# Nanobody variants against a TrmB-domain protein

The target was the transcription regulator TrmB N-terminal domain-containing protein.

Target sequence: MSDTPEMSDLLDAEDPRFQQVLSCVFGIKTHESRTYLTLLDHPGSTVAELADVLDRDRSNINRSLTTLIEKGLAERERRLLDSGGYIYQYTGTELPEAKSMLHDALDEWVERVHRSIDDYGEEAAS

Starting nanobody (both chains are numbered sequentially): QVQLQESGGGLVQAGGSLRLSCAASGNIDSIYSMGWYRQAPGKERELVAGIRRRGRTFYADSVKGRFTISRDNAKNTVYLQMNSLKPEDTAVYYCAVTLNPFLPLGRSNSYWGQGTQVTVSS

Backbone model:
Amino acid sequence: MSDTPEMSDLLDAEDPRFQQVLSCVFGIKTHESRTYLTLLDHPGSTVAELADVLDRDRSNINRSLTTLIEKGLAERERRLLDSGGYIYQYTGTELPEAKSMLHDALDEWVERVHRSIDDYGEEAAS
Amino acid sequence: QVQLQESGGGLVQAGGSLRLSCAASGNIDSIYSMGWYRQAPGKERELVAGIRRRGRTFYADSVKGRFTISRDNAKNTVYLQMNSLKPEDTAVYYCAVTLNPFLPLGRSNSYWGQGTQVTVSS
Repeated sequence: MSDTPEMSDLLDAEDPRFQQVLSCVFGIKTHESRTYLTLLDHPGSTVAELADVLDRDRSNINRSLTTLIEKGLAERERRLLDSGGYIYQYTGTELPEAKSMLHDALDEWVERVHRSIDDYGEEAAS
Repeated sequence: QVQLQESGGGLVQAGGSLRLSCAASGNIDSIYSMGWYRQAPGKERELVAGIRRRGRTFYADSVKGRFTISRDNAKNTVYLQMNSLKPEDTAVYYCAVTLNPFLPLGRSNSYWGQGTQVTVSS
């Protein structure tokens, strides 16, 4: 799975882009992060509309949206049409909240890593 | 279940201040995010401000520098200090909370208050 950046890739980058940060911290593919950022510019989009904007097929966009929803970066709403059918419209988690989520996720990861470092070998001390 | 009680709404003149509060009660062990959304007539609900369990805050651009969110975890209460109010801040303000660290505030499975009216007259 070489298309999901690792944290070490961010540390090696001179100027990591926000898209790379999203991918690394949320553990999503680069094209899924791009889909999220595009959804922020096009709130309420359908799969068809996003596929057109991103120049990708609908099945790929649908899979990306499913991943984004699982990660808390998107939500879908079913909208009733006057014709009696349904469409799904997608919105992205607003950027201020997504940034806050990223900061907290990074902080928690750092705390867990520190704890793991500190805890190794402590059984002998007790 | 979680119950939310908003208070502090009302009528205020432009340039004035209001302080909203929202107390969460019920079967709650842990609240992760708390915050405020608003909805003006004929408009979609929009984010105003939120605060995560660790204290990190986030704001819509339209309210940055004028509104301040805070929380009291011991009381499971979130506050919104609204300063320099403008007529375009007129809306019903809804408190929202989530108990799940992996879900954002404002998701369909968030708990919502019934809303409190804020009216800013020119």

Nothing was measured experimentally; all structures and binding effects are computational predictions.

## 1. R52L/S108V

R52L/S108V came out far behind the starting design in the prediction. In CDR2, R52 had rested against target S100 and M101 and formed a salt bridge with D104, which leucine cannot do. In CDR3, S108 had made a backbone hydrogen bond to target E75. The variant could not be placed reliably, so neither mutation could be singled out.

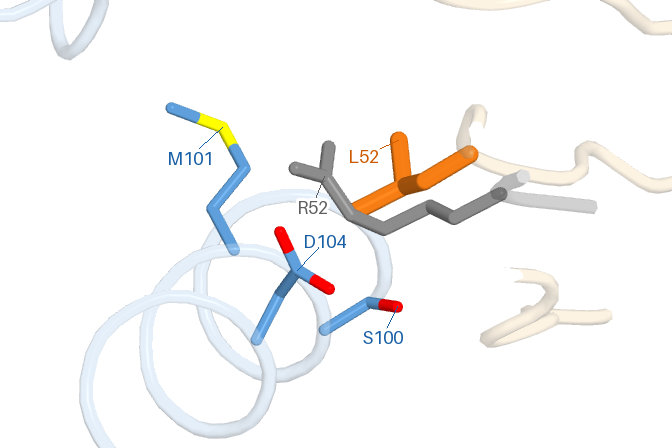
R52L beside target S100, M101 and D104, with the old side chain gray, the new one orange and target residues blue. Throughout, dashed lines are the polar contacts of just the one model drawn; the description keeps to bonds found in a majority of the models.

## 2. R56Y/L105G

This pair finished far behind in the prediction, without a dependable binding mode. CDR2 residue R56 had lain along target S100 and H103 while pairing with D104 and D107, and tyrosine lacks the charge for that. L105 in CDR3 had made a backbone hydrogen bond to target E97. Glycine could keep such a bond but might loosen the loop.

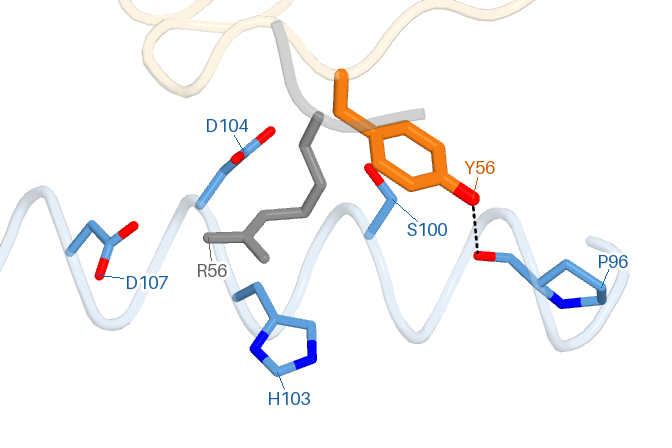
R56Y with target P96, S100, H103, D104 and D107.

## 3. R52N/P104A

The prediction put R52N/P104A far behind the baseline. Asparagine is neutral and shorter than the arginine that had paired with target D104. Binder P104 had nestled against target G72, T93 and E97, and alanine offers less surface and less backbone restraint. Either change might explain why no convincing complex emerged.

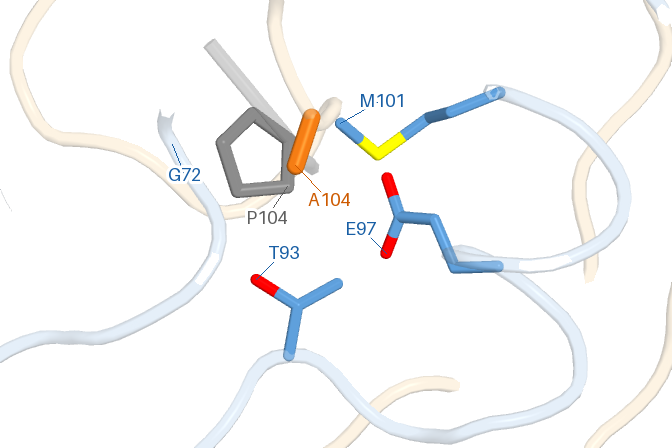
P104A with target G72, T93, E97 and M101.

## 4. R56H/Y59W

With these CDR2 mutations, the design came out behind in the prediction, its placement uncertain. Binder Y59 had only grazed target P96, whereas R56 had engaged both D104 and D107. A short, mostly neutral histidine at 56 seemed the likelier problem, although the bulkier tryptophan may have contributed.

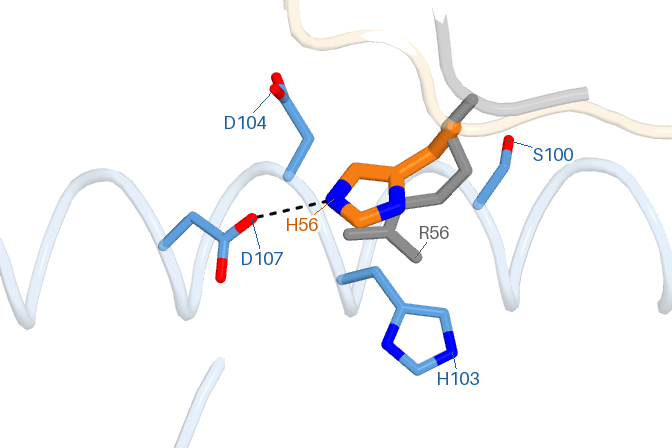
R56H with target S100, H103, D104 and D107.

## 5. R56L/L105R

R56L/L105R fell far behind in the prediction and gave no trustworthy pose. Leucine at 56 could not reproduce the salt bridges to target D104 and D107. Arginine at 105 added a positive charge where the binder backbone had bonded to target E97, but moving the charge there did not appear to compensate.

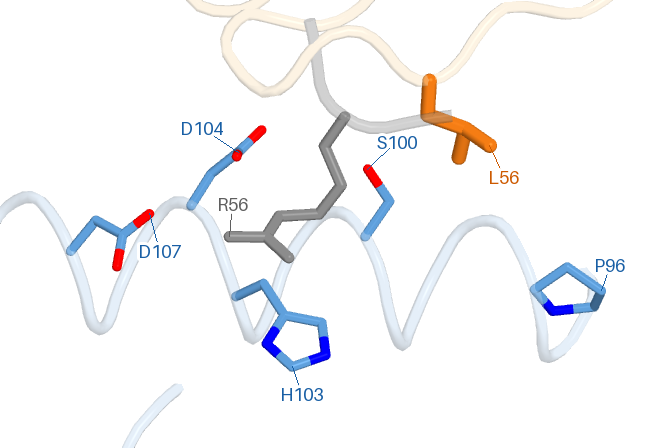
R56L with target P96, S100, H103, D104 and D107.

## 6. F102W/S108K

This CDR3 variant came out behind in the prediction. Like the phenylalanine before it, W102 merely brushed target K71 and G72, now also reaching M101. K108 traded the backbone hydrogen bond to target E75 for a salt bridge with E77, and binder R107 gained a hydrogen bond to the target G72 backbone. The lost bond may have mattered more than these gains. The starting design remained the baseline.

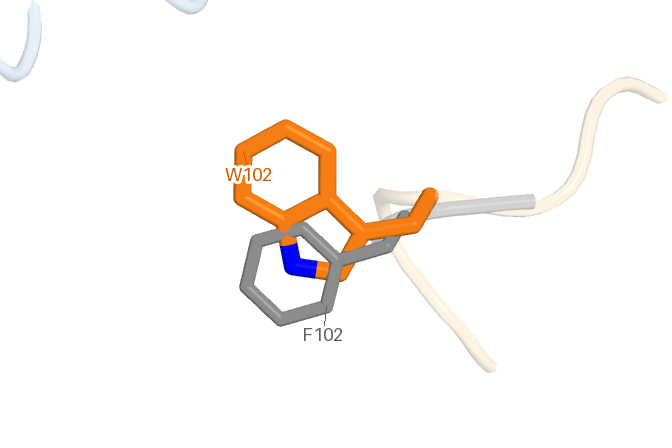
F102W, with no target residue close enough to be drawn.

## 7. R54K/S108V

R54K/S108V came out ahead in the prediction and became the baseline. In CDR2, R54 had formed salt bridges with target E108 and E111, while K54 made no lasting contact. V108 kept the backbone hydrogen bond to target E75 and added packing against it. Binder R107 exchanged its own packing and salt bridge with E75 for a backbone hydrogen bond.

Valine favors extended backbones, so it may have helped CDR3 lie along this target strand. The gain belonged to the pair, however, and S108V had also been part of variant 1.

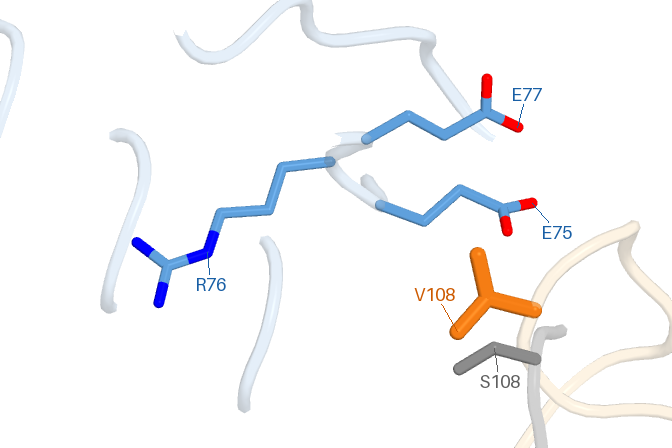
S108V beside target E75, R76 and E77.

## 8. R52N/R56K/F58W

The triple mutant landed far behind the new baseline in the prediction, with no reliable pose. N52 gave up the charge facing target D104. K56 stayed positive but lacked the broad guanidinium group that had spanned target D104 and D107. Tryptophan enlarged the ring at 58, which had sat against target P96, E97 and S100. All three changes faced one helix, and their effects could not be separated.

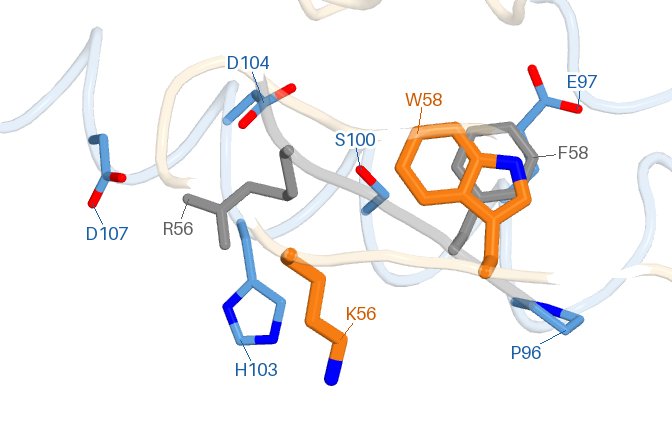
R56K and F58W with target P96, E97, S100, H103, D104 and D107.

## 9. F58L/R107N

In the prediction, F58L/R107N ended far behind. Leucine removed the flat aromatic face that had covered target P96, E97 and S100. In this baseline, binder R107 combined its backbone bond to target E75 with a salt bridge to E77, which asparagine cannot form. Weakening both patches may be why the docking became uncertain.

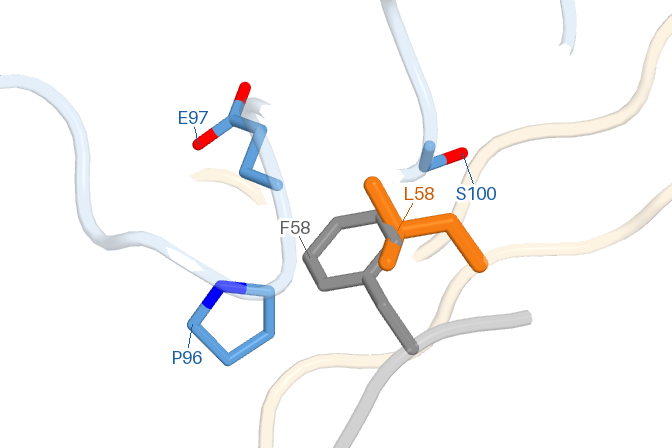
F58L with target P96, E97 and S100.

## 10. F58I/G106T

Here the predicted result was far behind the baseline, with no credible placement. Branched isoleucine may have fitted target P96, E97 and S100 less well than the phenyl ring. G106 in CDR3 had only skimmed target E75, but threonine could have restricted a backbone shape that glycine allowed.

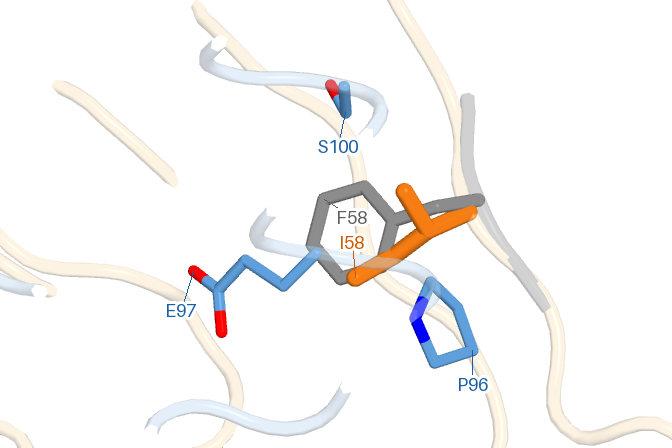
F58I laid onto the baseline pose, with target P96, E97 and S100.

## 11. R52V/G106N/V108I

These three mutations left the design far behind in the prediction. Valine has much less reach than the arginine that had contacted target S100, M101 and D104. Asparagine replaced the flexible binder G106, and isoleucine added bulk where V108 had met target E75. Without a dependable model of the complex, the cause stayed open.

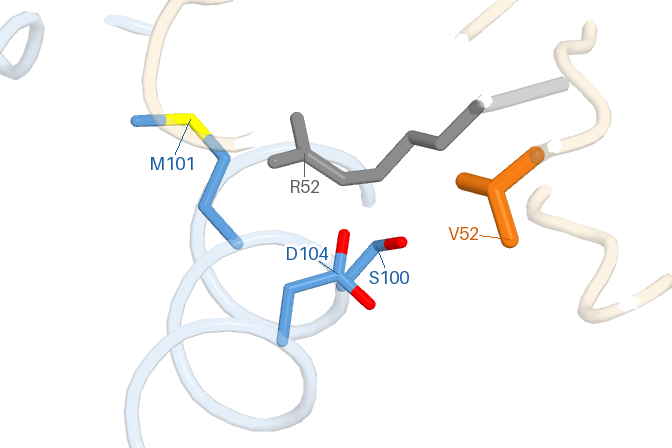
R52V with target S100, M101 and D104.

## 12. T98V/P104A

T98V/P104A came out far behind in the prediction and could not be docked with confidence. T98 in CDR3 had made no persistent target contact, while P104 had fitted against target G72, T93 and E97. This second setback involving P104A suggested that the proline mattered, although T98V could have disturbed the loop from within.

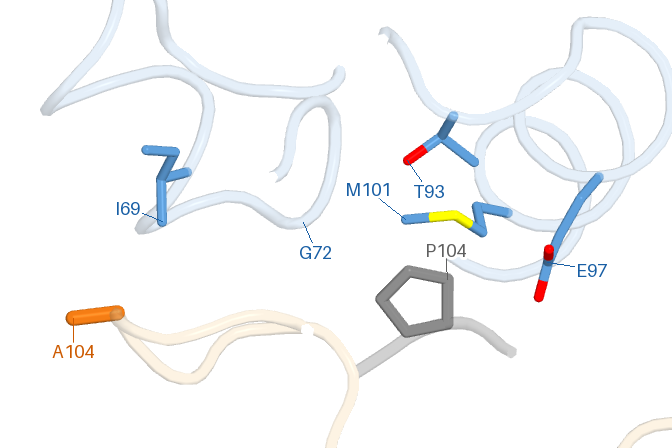
P104A laid onto the baseline pose, with target I69, G72, T93, E97 and M101.

## 13. R52L/T57A

The prediction placed R52L/T57A ahead, and both mutations were carried forward. L52 lost the salt bridge to target D104 but packed against E97, S100 and M101. Neighboring A57 lightly touched target S100, where threonine had made no regular contact. Elsewhere, binder S33 gained a hydrogen bond to target E97, binder P104 packed against M101, and binder N109 added a backbone hydrogen bond to E75.

Leucine plausibly suited the nonpolar surface of M101. Yet variant 1 had also contained R52L and S108V, and differed only in lacking R54K and T57A. The effect of leucine therefore seemed to depend on its CDR2 surroundings.

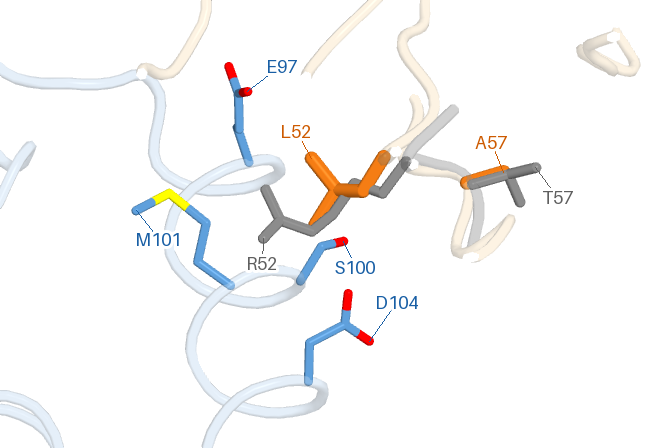
R52L and T57A with target E97, S100, M101 and D104.

## 14. R56Y/R107H

Against the updated baseline, R56Y/R107H finished far behind in the prediction. Binder R56 had paired with target D104 and D107, and binder R107 had packed and paired with target E77. Neither replacement is reliably positive, so the binder probably lost ionic anchors on both helix and strand. No well-defined pose remained.

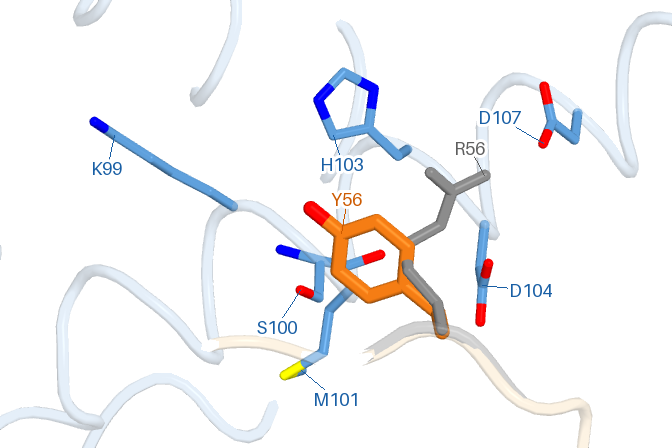
R56Y laid onto the baseline pose, with target K99, S100, M101, H103, D104 and D107.

## 15. Y32N/S33V/F102G

Y32N/S33V/F102G came out ahead in the prediction and was kept. In CDR1, N32 lost the tyrosine's glancing contact with target M101, and V33 only brushed target E97, to which serine had hydrogen-bonded. In CDR3, G102 just reached target G72 and M101, whereas F102 had by then no stable contact. Binder P104 also stopped packing against M101. These contacts did not explain the gain, though shedding two large rings may have helped the loops settle.

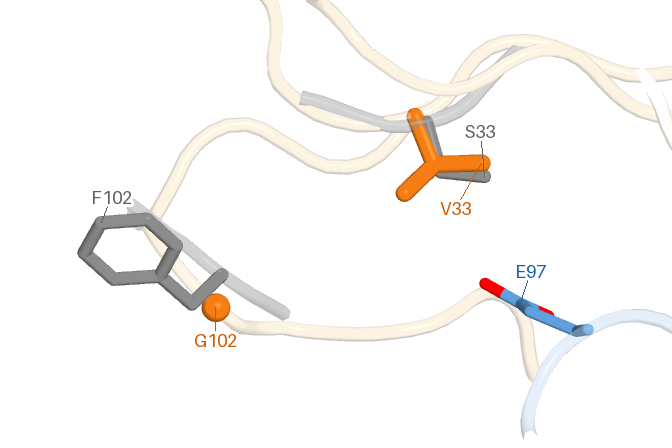
S33V and F102G, with target E97.

## What the predictions favor against this target

Variant 15 was the best overall, far ahead of the start in the prediction and with a confidently modelled interface. It carried Y32N/S33V/R52L/R54K/T57A/F102G/S108V.

Final sequence: QVQLQESGGGLVQAGGSLRLSCAASGNIDSINVMGWYRQAPGKERELVAGILRKGRAFYADSVKGRFTISRDNAKNTVYLQMNSLKPEDTAVYYCAVTLNPGLPLGRVNSYWGQGTQVTVSS

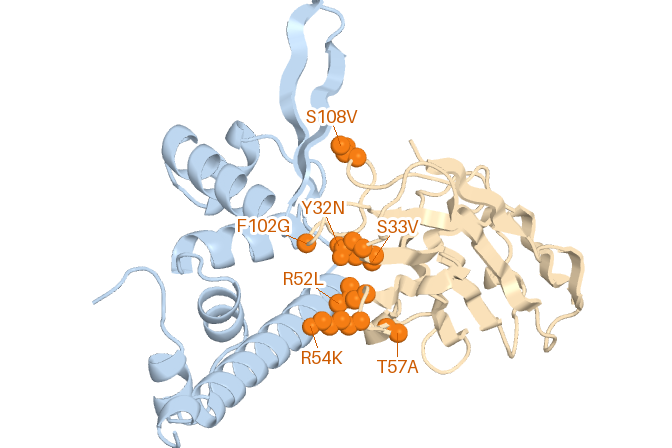
The final complex, with the target pale blue, the binder pale orange and side chains that differ from the start as orange spheres.

On the target helix, the predictions favor arginine at binder position 56 for the acidic D104 and D107, and phenylalanine at 58 over P96, E97 and S100. With K54 and A57 nearby, they favor leucine at 52 against target S100, M101 and D104. Framework L47 adds packing on target E94.

In CDR3, they favor proline at 104 against target G72, T93 and E97, leucine at 105 on E97, and glycine at 106. Binder R107, V108 and N109 all make backbone hydrogen bonds to target E75, with the arginine also pairing with E77 and the compact valine packing on both glutamates.

The changes to avoid are replacements of binder R56, F58, P104, L105, G106 or R107. Every variant containing one came out behind, although none was tested alone. Salt bridges were no guarantee of better predicted binding: those from binder positions 52 and 54 proved dispensable, and a new one from 108 came in a variant that fell behind.